# Changes to a nanobody facing a Variovorax DUF1488 protein

A helical glutamate, flanked by hydrophobic side chains and a strand edge, marked the nanobody's site on the target, a DUF1488 domain-containing protein from Variovorax. All structures and binding effects described here were computed rather than measured.

Target sequence: MEYDRDSTRLSYHGWEIRSHLTSASFDGTVAAGAMLYFEEACQCHIISCRQFANAGDAIQAIETRASLWIDDRESHPRTSYVEPSLLS

Starting nanobody: EVQLVESGGGLVQPGGSLRLSCAASGRTSGLYSMAWFRQAPGQEREFVAGIRVRLGMTLYADSVRGRFTNSRDNSKNTLYLQMNSLRAEDTAVYYCAATTTPPSLYGQSPSDYDYWGQGTLVTVSS

Numbering ran sequentially along each chain, not by an antibody scheme. The glutamate, target E63, formed a salt bridge with binder R52 in CDR2, a loop that also lay along target L10, S11 and Y12. CDR3 reached from the target helix to the segment around target D6, and CDR1 touched target Q60.

## Step 1: L59R/Q108R

Binder L59 rested on target L10, while binder Q108 grazed target S7 and T8. Changing both to arginine was strongly disfavored by the calculation relative to the starting design. No reliable pose emerged. Added positive charge may have been unwelcome near target R9, which already lay close to binder R65.

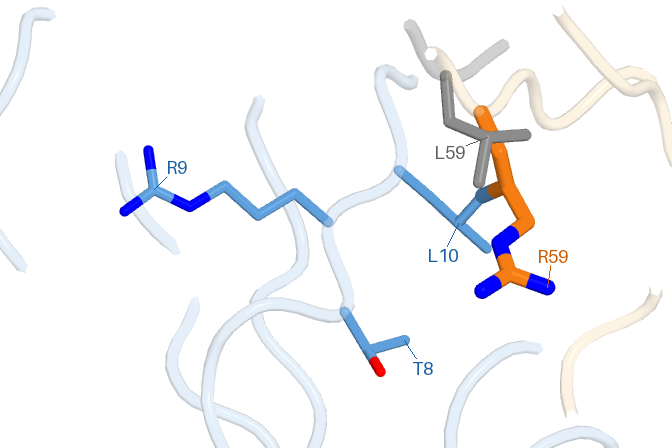
L59R beside target T8, R9 and L10, with the old side chain gray, the new one orange and target residues blue. Here and below, any dashes link polar atoms that lie close in one sampled model; the discussion ignores those that don't recur across predictions.

## Step 2: L55K/P103M

Binder L55 lightly touched target Y12 and S67, as binder P103 did target G56 and I59. With lysine and methionine in their places, predicted binding was reduced. K55 met target S67 and formed a salt bridge with target D71, but the pose shifted. Binder P102 lost target Q60, and binder Y106 lost target H20 and its hydrogen bond to target L21. These losses probably outweighed the new charge pair.

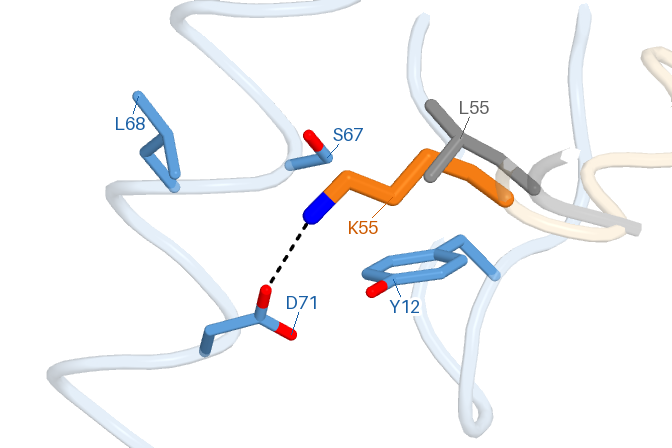
L55K with target Y12, S67, L68 and D71.

## Step 3: M57F/P102A

Binder M57 lay among target L10, Y12, I17, E63 and S67, and binder P102 sat against target G56 and Q60. The phenylalanine and alanine variant was far inferior by the score and could not be placed reliably. A rigid ring may not have fitted where methionine could bend, or losing proline may have loosened CDR3.

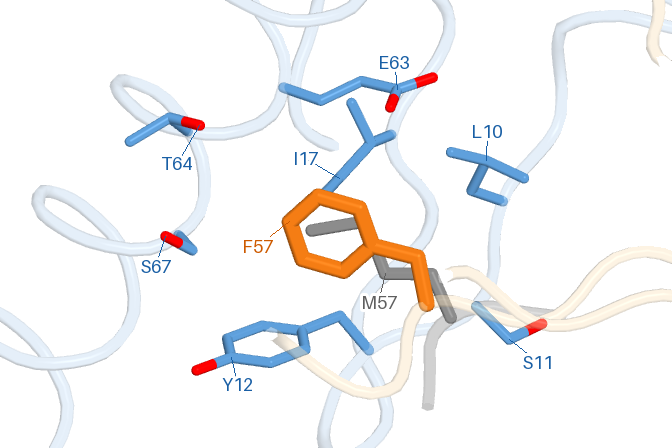
M57F among target L10, Y12, I17, E63 and S67.

## Step 4: P103I/Y106L

Isoleucine replaced binder P103, at the edge of target G56 and I59, and leucine replaced binder Y106. That tyrosine contacted target D6, S7, T8, H20, L21 and I59 and hydrogen-bonded to the backbone of target D6 and L21. The pair was predicted to be severely damaging. No dependable pose resulted, but branched leucine was plausibly a poor substitute for a flat ring.

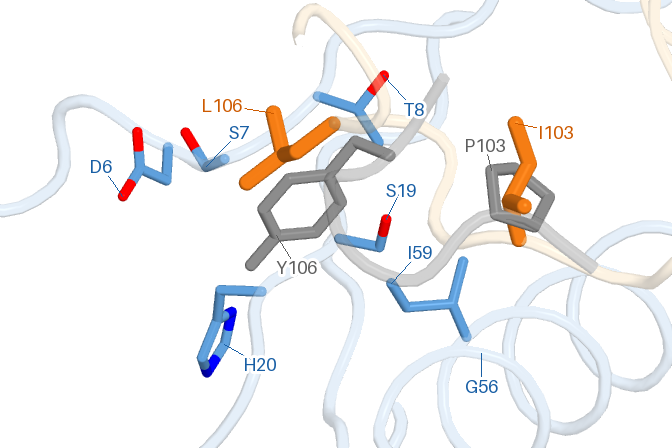
Y106L/P103I laid onto the earlier pose, with target D6, T8, H20, G56 and I59.

## Step 5: T58L/Q108G

Binder T58 shared a backbone hydrogen bond with target S11, and binder Q108 skimmed target S7 and T8. Predicted binding was greatly reduced by leucine and glycine. The pose was uncertain, and since the T58 bond did not involve its side chain, the contacts did not explain the loss.

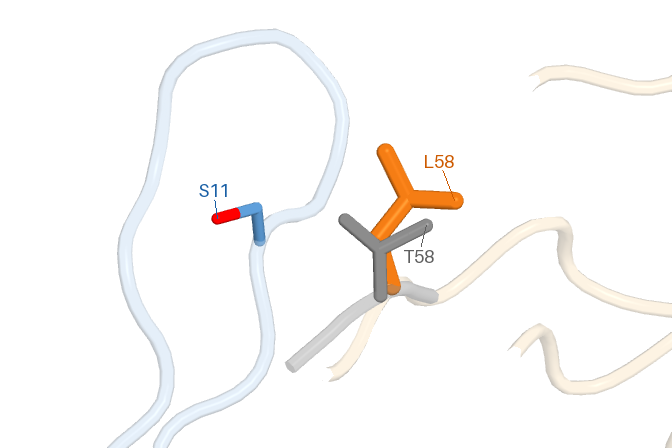
T58L opposite target S11.

## Step 6: P103D/S104R

Charges were introduced at binder P103, which brushed target G56 and I59, and binder S104, which rested on target A55. The variant was predicted to bind more weakly. D103 only grazed target N54 and G56, and R104 only the latter. Binder R54 gained a hydrogen bond to target T64, but binder P102 and Y106 lost the same contacts as in step 2, suggesting that CDR3 sat less well.

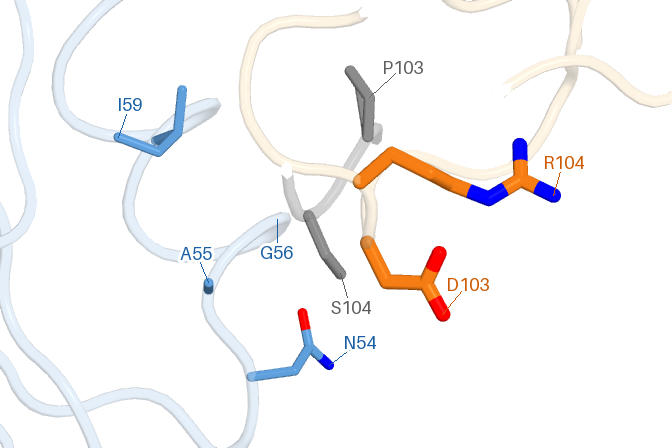
S104R/P103D near target N54, A55, G56 and I59.

## Step 7: T58Q/Q108T

Binder T58, paired with the backbone of target S11, became glutamine, and binder Q108, beside target S7 and T8, became threonine. The calculation strongly disfavored this exchange and gave no trustworthy pose. Threonine suits extended strands, so its loss at position 58 may have weakened the pairing, although neither change was isolated.

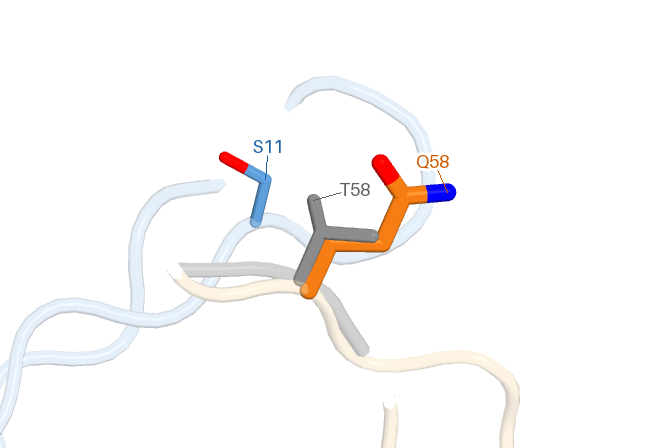
T58Q next to target S11.

## Step 8: Y32F/Y106H

Binder Y32, against target Q60, became phenylalanine, while binder Y106, bonded to the backbone of target D6 and L21, became histidine. The result was inferior by the score. F32 kept its contact, whereas H106 lay against target D6 alone and hydrogen-bonded to the backbone of target R5. Binder L105 gained target D6 and I59, and binder P102 lost target G56. The smaller ring probably filled the tyrosine's site incompletely.

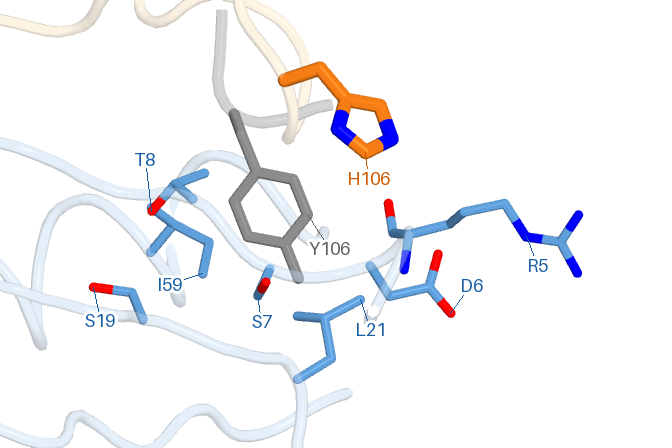
Y106H with target R5, D6, T8, L21 and I59.

## Step 9: S104G/Y106P

Glycine replaced binder S104 on target A55, and proline replaced binder Y106 between target D6, L21 and I59. This variant was predicted to bind much more weakly. Its placement was unresolved; removing the ring while altering backbone flexibility may have reshaped CDR3.

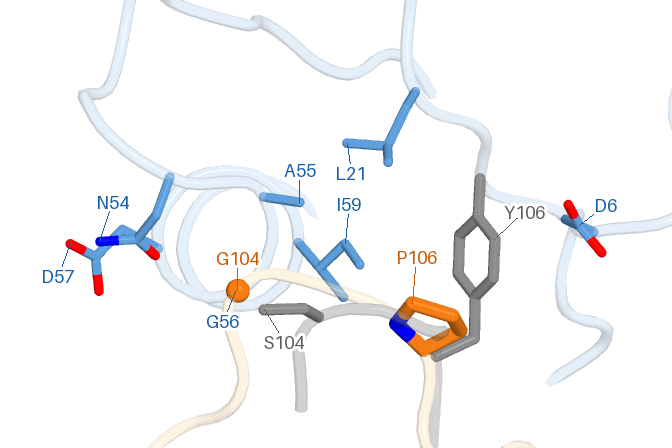
Y106P/S104G laid onto the earlier pose, with target D6, L21, A55 and I59.

## Step 10: R52K/Y106D

Binder R52, the partner of target E63, became lysine, and binder Y106, whose contacts included target D6 and I59, became aspartate. Predicted binding was sharply reduced, with no reliable pose. Aspartate may have been repelled by target D6, and lysine may not have reproduced arginine's salt-bridge geometry.

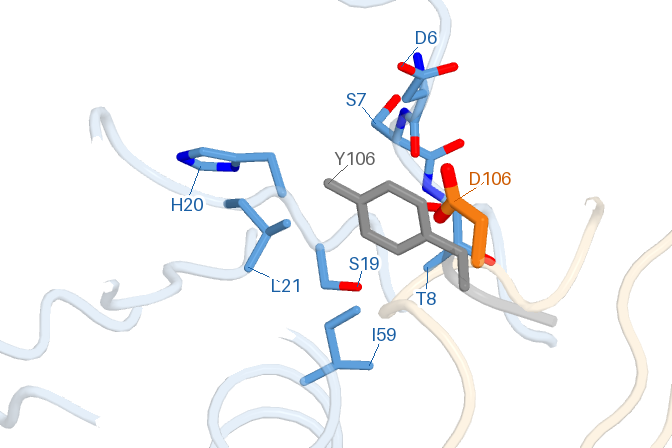
Y106D laid onto the earlier pose, among target D6, T8, H20, L21 and I59.

## Step 11: Y32Q/T58N

Binder Y32 leaned on target Q60, and binder T58 paired with target S11. Substituting glutamine and asparagine was predicted to be damaging. N58 kept the backbone bond, but Q32 scarcely reached target Q60. Although binder R54 gained a hydrogen bond to target T64, binder P102 lost target G56, and binder Y106 lost target H20 and its bond to target L21. Looser packing was a likely cause.

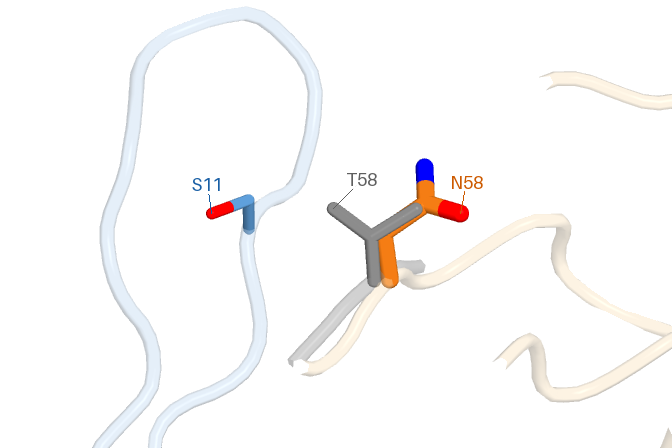
T58N facing target S11.

## Step 12: R52N/P103I

Asparagine replaced binder R52 opposite target E63, and isoleucine replaced binder P103 near target G56 and I59. By the score, the variant was far inferior. It had no credible pose, but a short, neutral asparagine could not have preserved the salt bridge, which may have contributed.

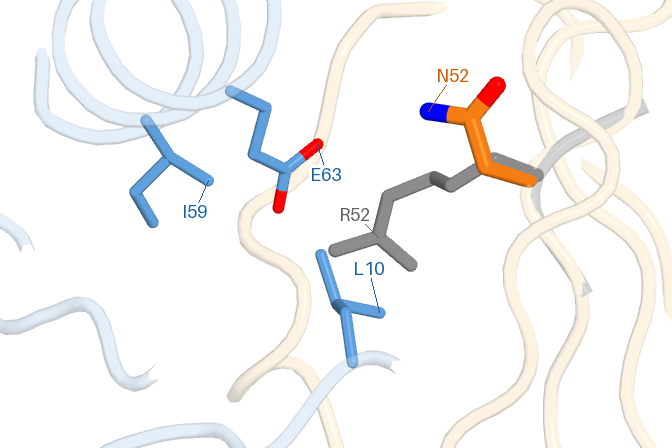
R52N laid onto the earlier pose, with target L10, I59 and E63.

## Step 13: M57K/T58I

Binder M57, whose neighbors included target L10, Y12 and I17, became lysine, and binder T58, paired with target S11, became isoleucine. These changes were heavily disfavored by the calculation. No pose was established, though burying a charge among hydrophobic residues was a plausible cost.

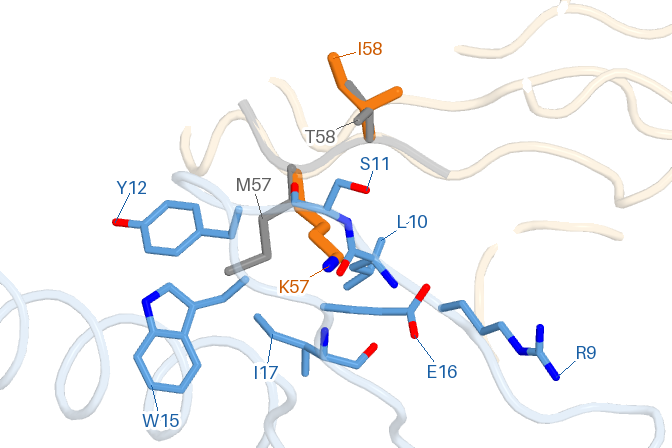
M57K/T58I laid onto the earlier pose, along target L10, S11, Y12 and I17.

## Step 14: M57A/Q108Y

Binder M57 spanned target L10, Y12, I17, E63 and S67, while binder Q108 only brushed target S7 and T8. With alanine and tyrosine at these positions, predicted binding was improved, and the variant replaced the starting nanobody as the best design so far.

A57 retained target L10 and Y12, and binder R52 now also lay against target L10. Y108 rested on target T8 and hydrogen-bonded to the backbone of target R9. The tyrosine may have turned a marginal position into a useful one while alanine let CDR2 settle, but their contributions could not be separated.

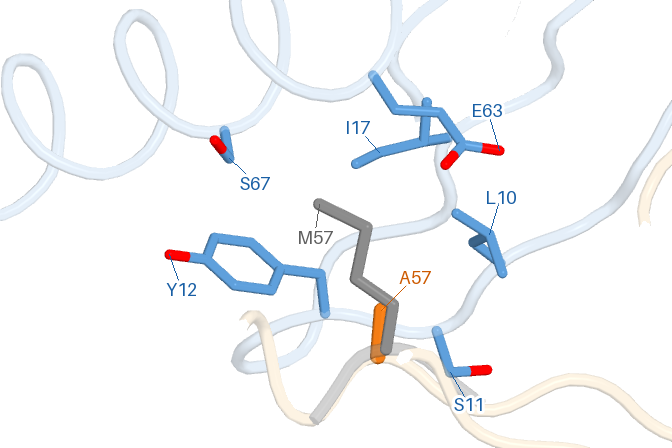
M57A among target L10, Y12, I17, E63 and S67.

## Step 15: Y32H/Y106N

In the M57A/Q108Y background, histidine replaced binder Y32 on target Q60. Asparagine replaced binder Y106, which still contacted target D6, S7, T8, H20 and I59 and bonded to the backbone of target D6 and L21. The variant was predicted to bind more weakly than the best design so far. H32 hydrogen-bonded to target Q60, but N106 kept only target T8, so the new bond probably failed to repay the lost ring.

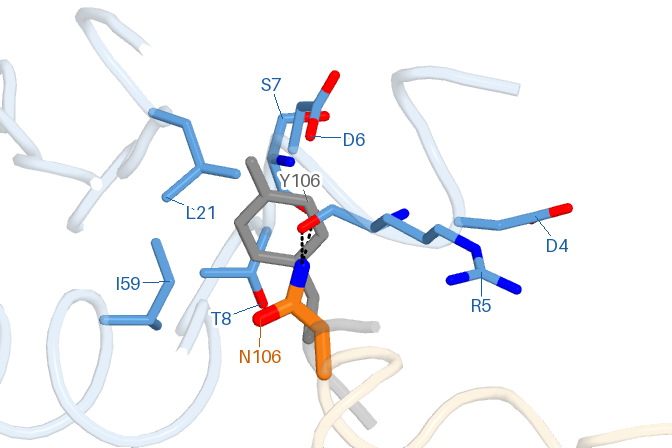
Y106N with target D6, S7, T8, L21 and I59.

## Step 16: R52K/Y108R

Binder R52 engaged target L10 and E63, and binder Y108 engaged target T8 and the backbone of target R9. Changing them to lysine and arginine was predicted to be highly damaging, and left the pose undetermined. Lysine lacks arginine's flat, multiply bonding tip, and R108 may have been repelled by target R9.

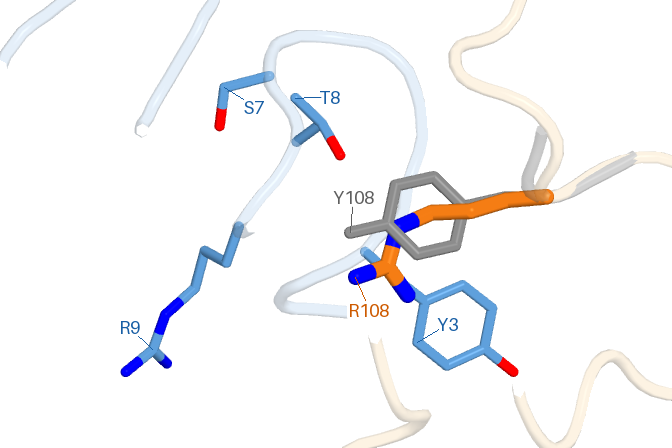
Y108R laid onto the earlier pose, beside target Y3, S7, T8 and R9.

## Step 17: R52A/P102D

Alanine replaced binder R52 at target L10 and E63, and aspartate replaced binder P102 on target G56 and Q60. Predicted binding was greatly reduced, and no convincing pose remained. Loss of the salt bridge and a new negative charge near target D57 were both possible causes.

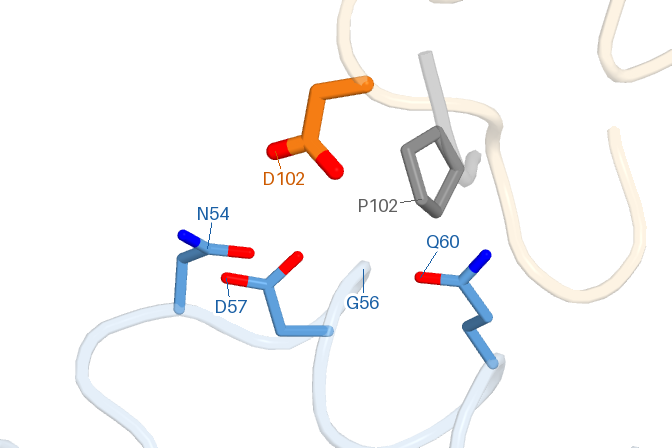
P102D laid onto the earlier pose, near target N54, G56, D57 and Q60.

## Step 18: L105S/Y106F

Binder L105, which had no steady target contact, became serine. Binder Y106, with its broad packing and hydrogen bonds to the backbone of target D6 and L21, became phenylalanine. The pair was favored by the calculation over the best design so far and was kept.

S105 only grazed target R5. F106 gave up the hydrogen bonds but nestled against target D6, S7, T8, S19, H20, L21 and I59. This suggested that the ring mattered more than its hydroxyl, although removing a little-used leucine may also have helped.

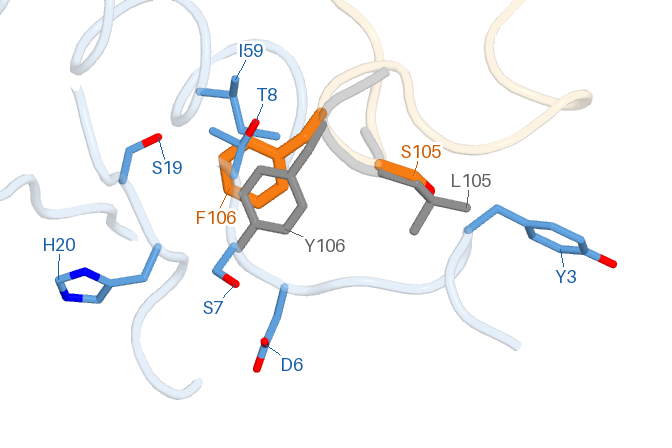
Y106F/L105S with target D6, S7, T8, S19, H20 and I59.

## The design carrying M57A/L105S/Y106F/Q108Y

The best design overall combined the changes of steps 14 and 18. It was far superior to the starting nanobody by the score, although its interface was predicted with only moderate confidence.

Final sequence: EVQLVESGGGLVQPGGSLRLSCAASGRTSGLYSMAWFRQAPGQEREFVAGIRVRLGATLYADSVRGRFTNSRDNSKNTLYLQMNSLRAEDTAVYYCAATTTPPSSFGYSPSDYDYWGQGTLVTVSS

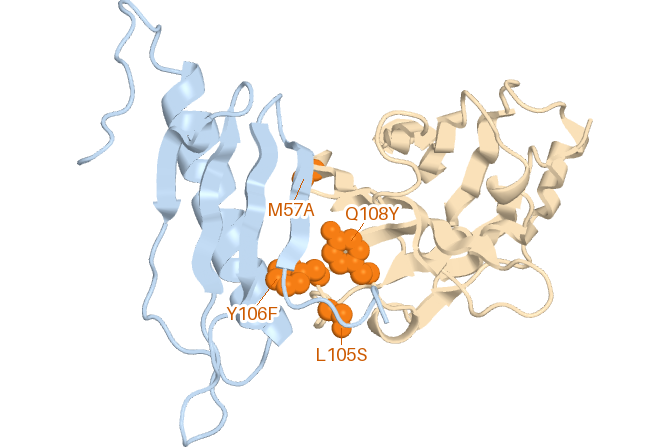
The final complex, with the target pale blue, the binder pale orange and the side chains that differ from the start as orange spheres.

The predictions favored two aromatic side chains in CDR3. Binder F106 lay between the target's strands and I59, while binder Y108 contacted target R5 and T8 and hydrogen-bonded to target T8 and the backbone of target R9. In CDR2, they favored arginine at position 52 for target E63 and L10, a small nonpolar residue at 57 against target L10 and Y12, and threonine at 58, paired through its backbone with target S11. Binder L55 and L59 covered target Y12 and L10, respectively, and binder Y32 and P102 met the helix at target Q60.

Disfavored designs had smaller or nonaromatic residues at binder position 106, phenylalanine or lysine at 57, added arginine near target R9, or replacements of binder Y32, R52, T58, P102 or P103. Because every change came in a pair, these preferences remained inferences. Overall, the predictions favored close aromatic packing around an intact salt bridge and backbone pairing over new polar contacts gained at the expense of that packing.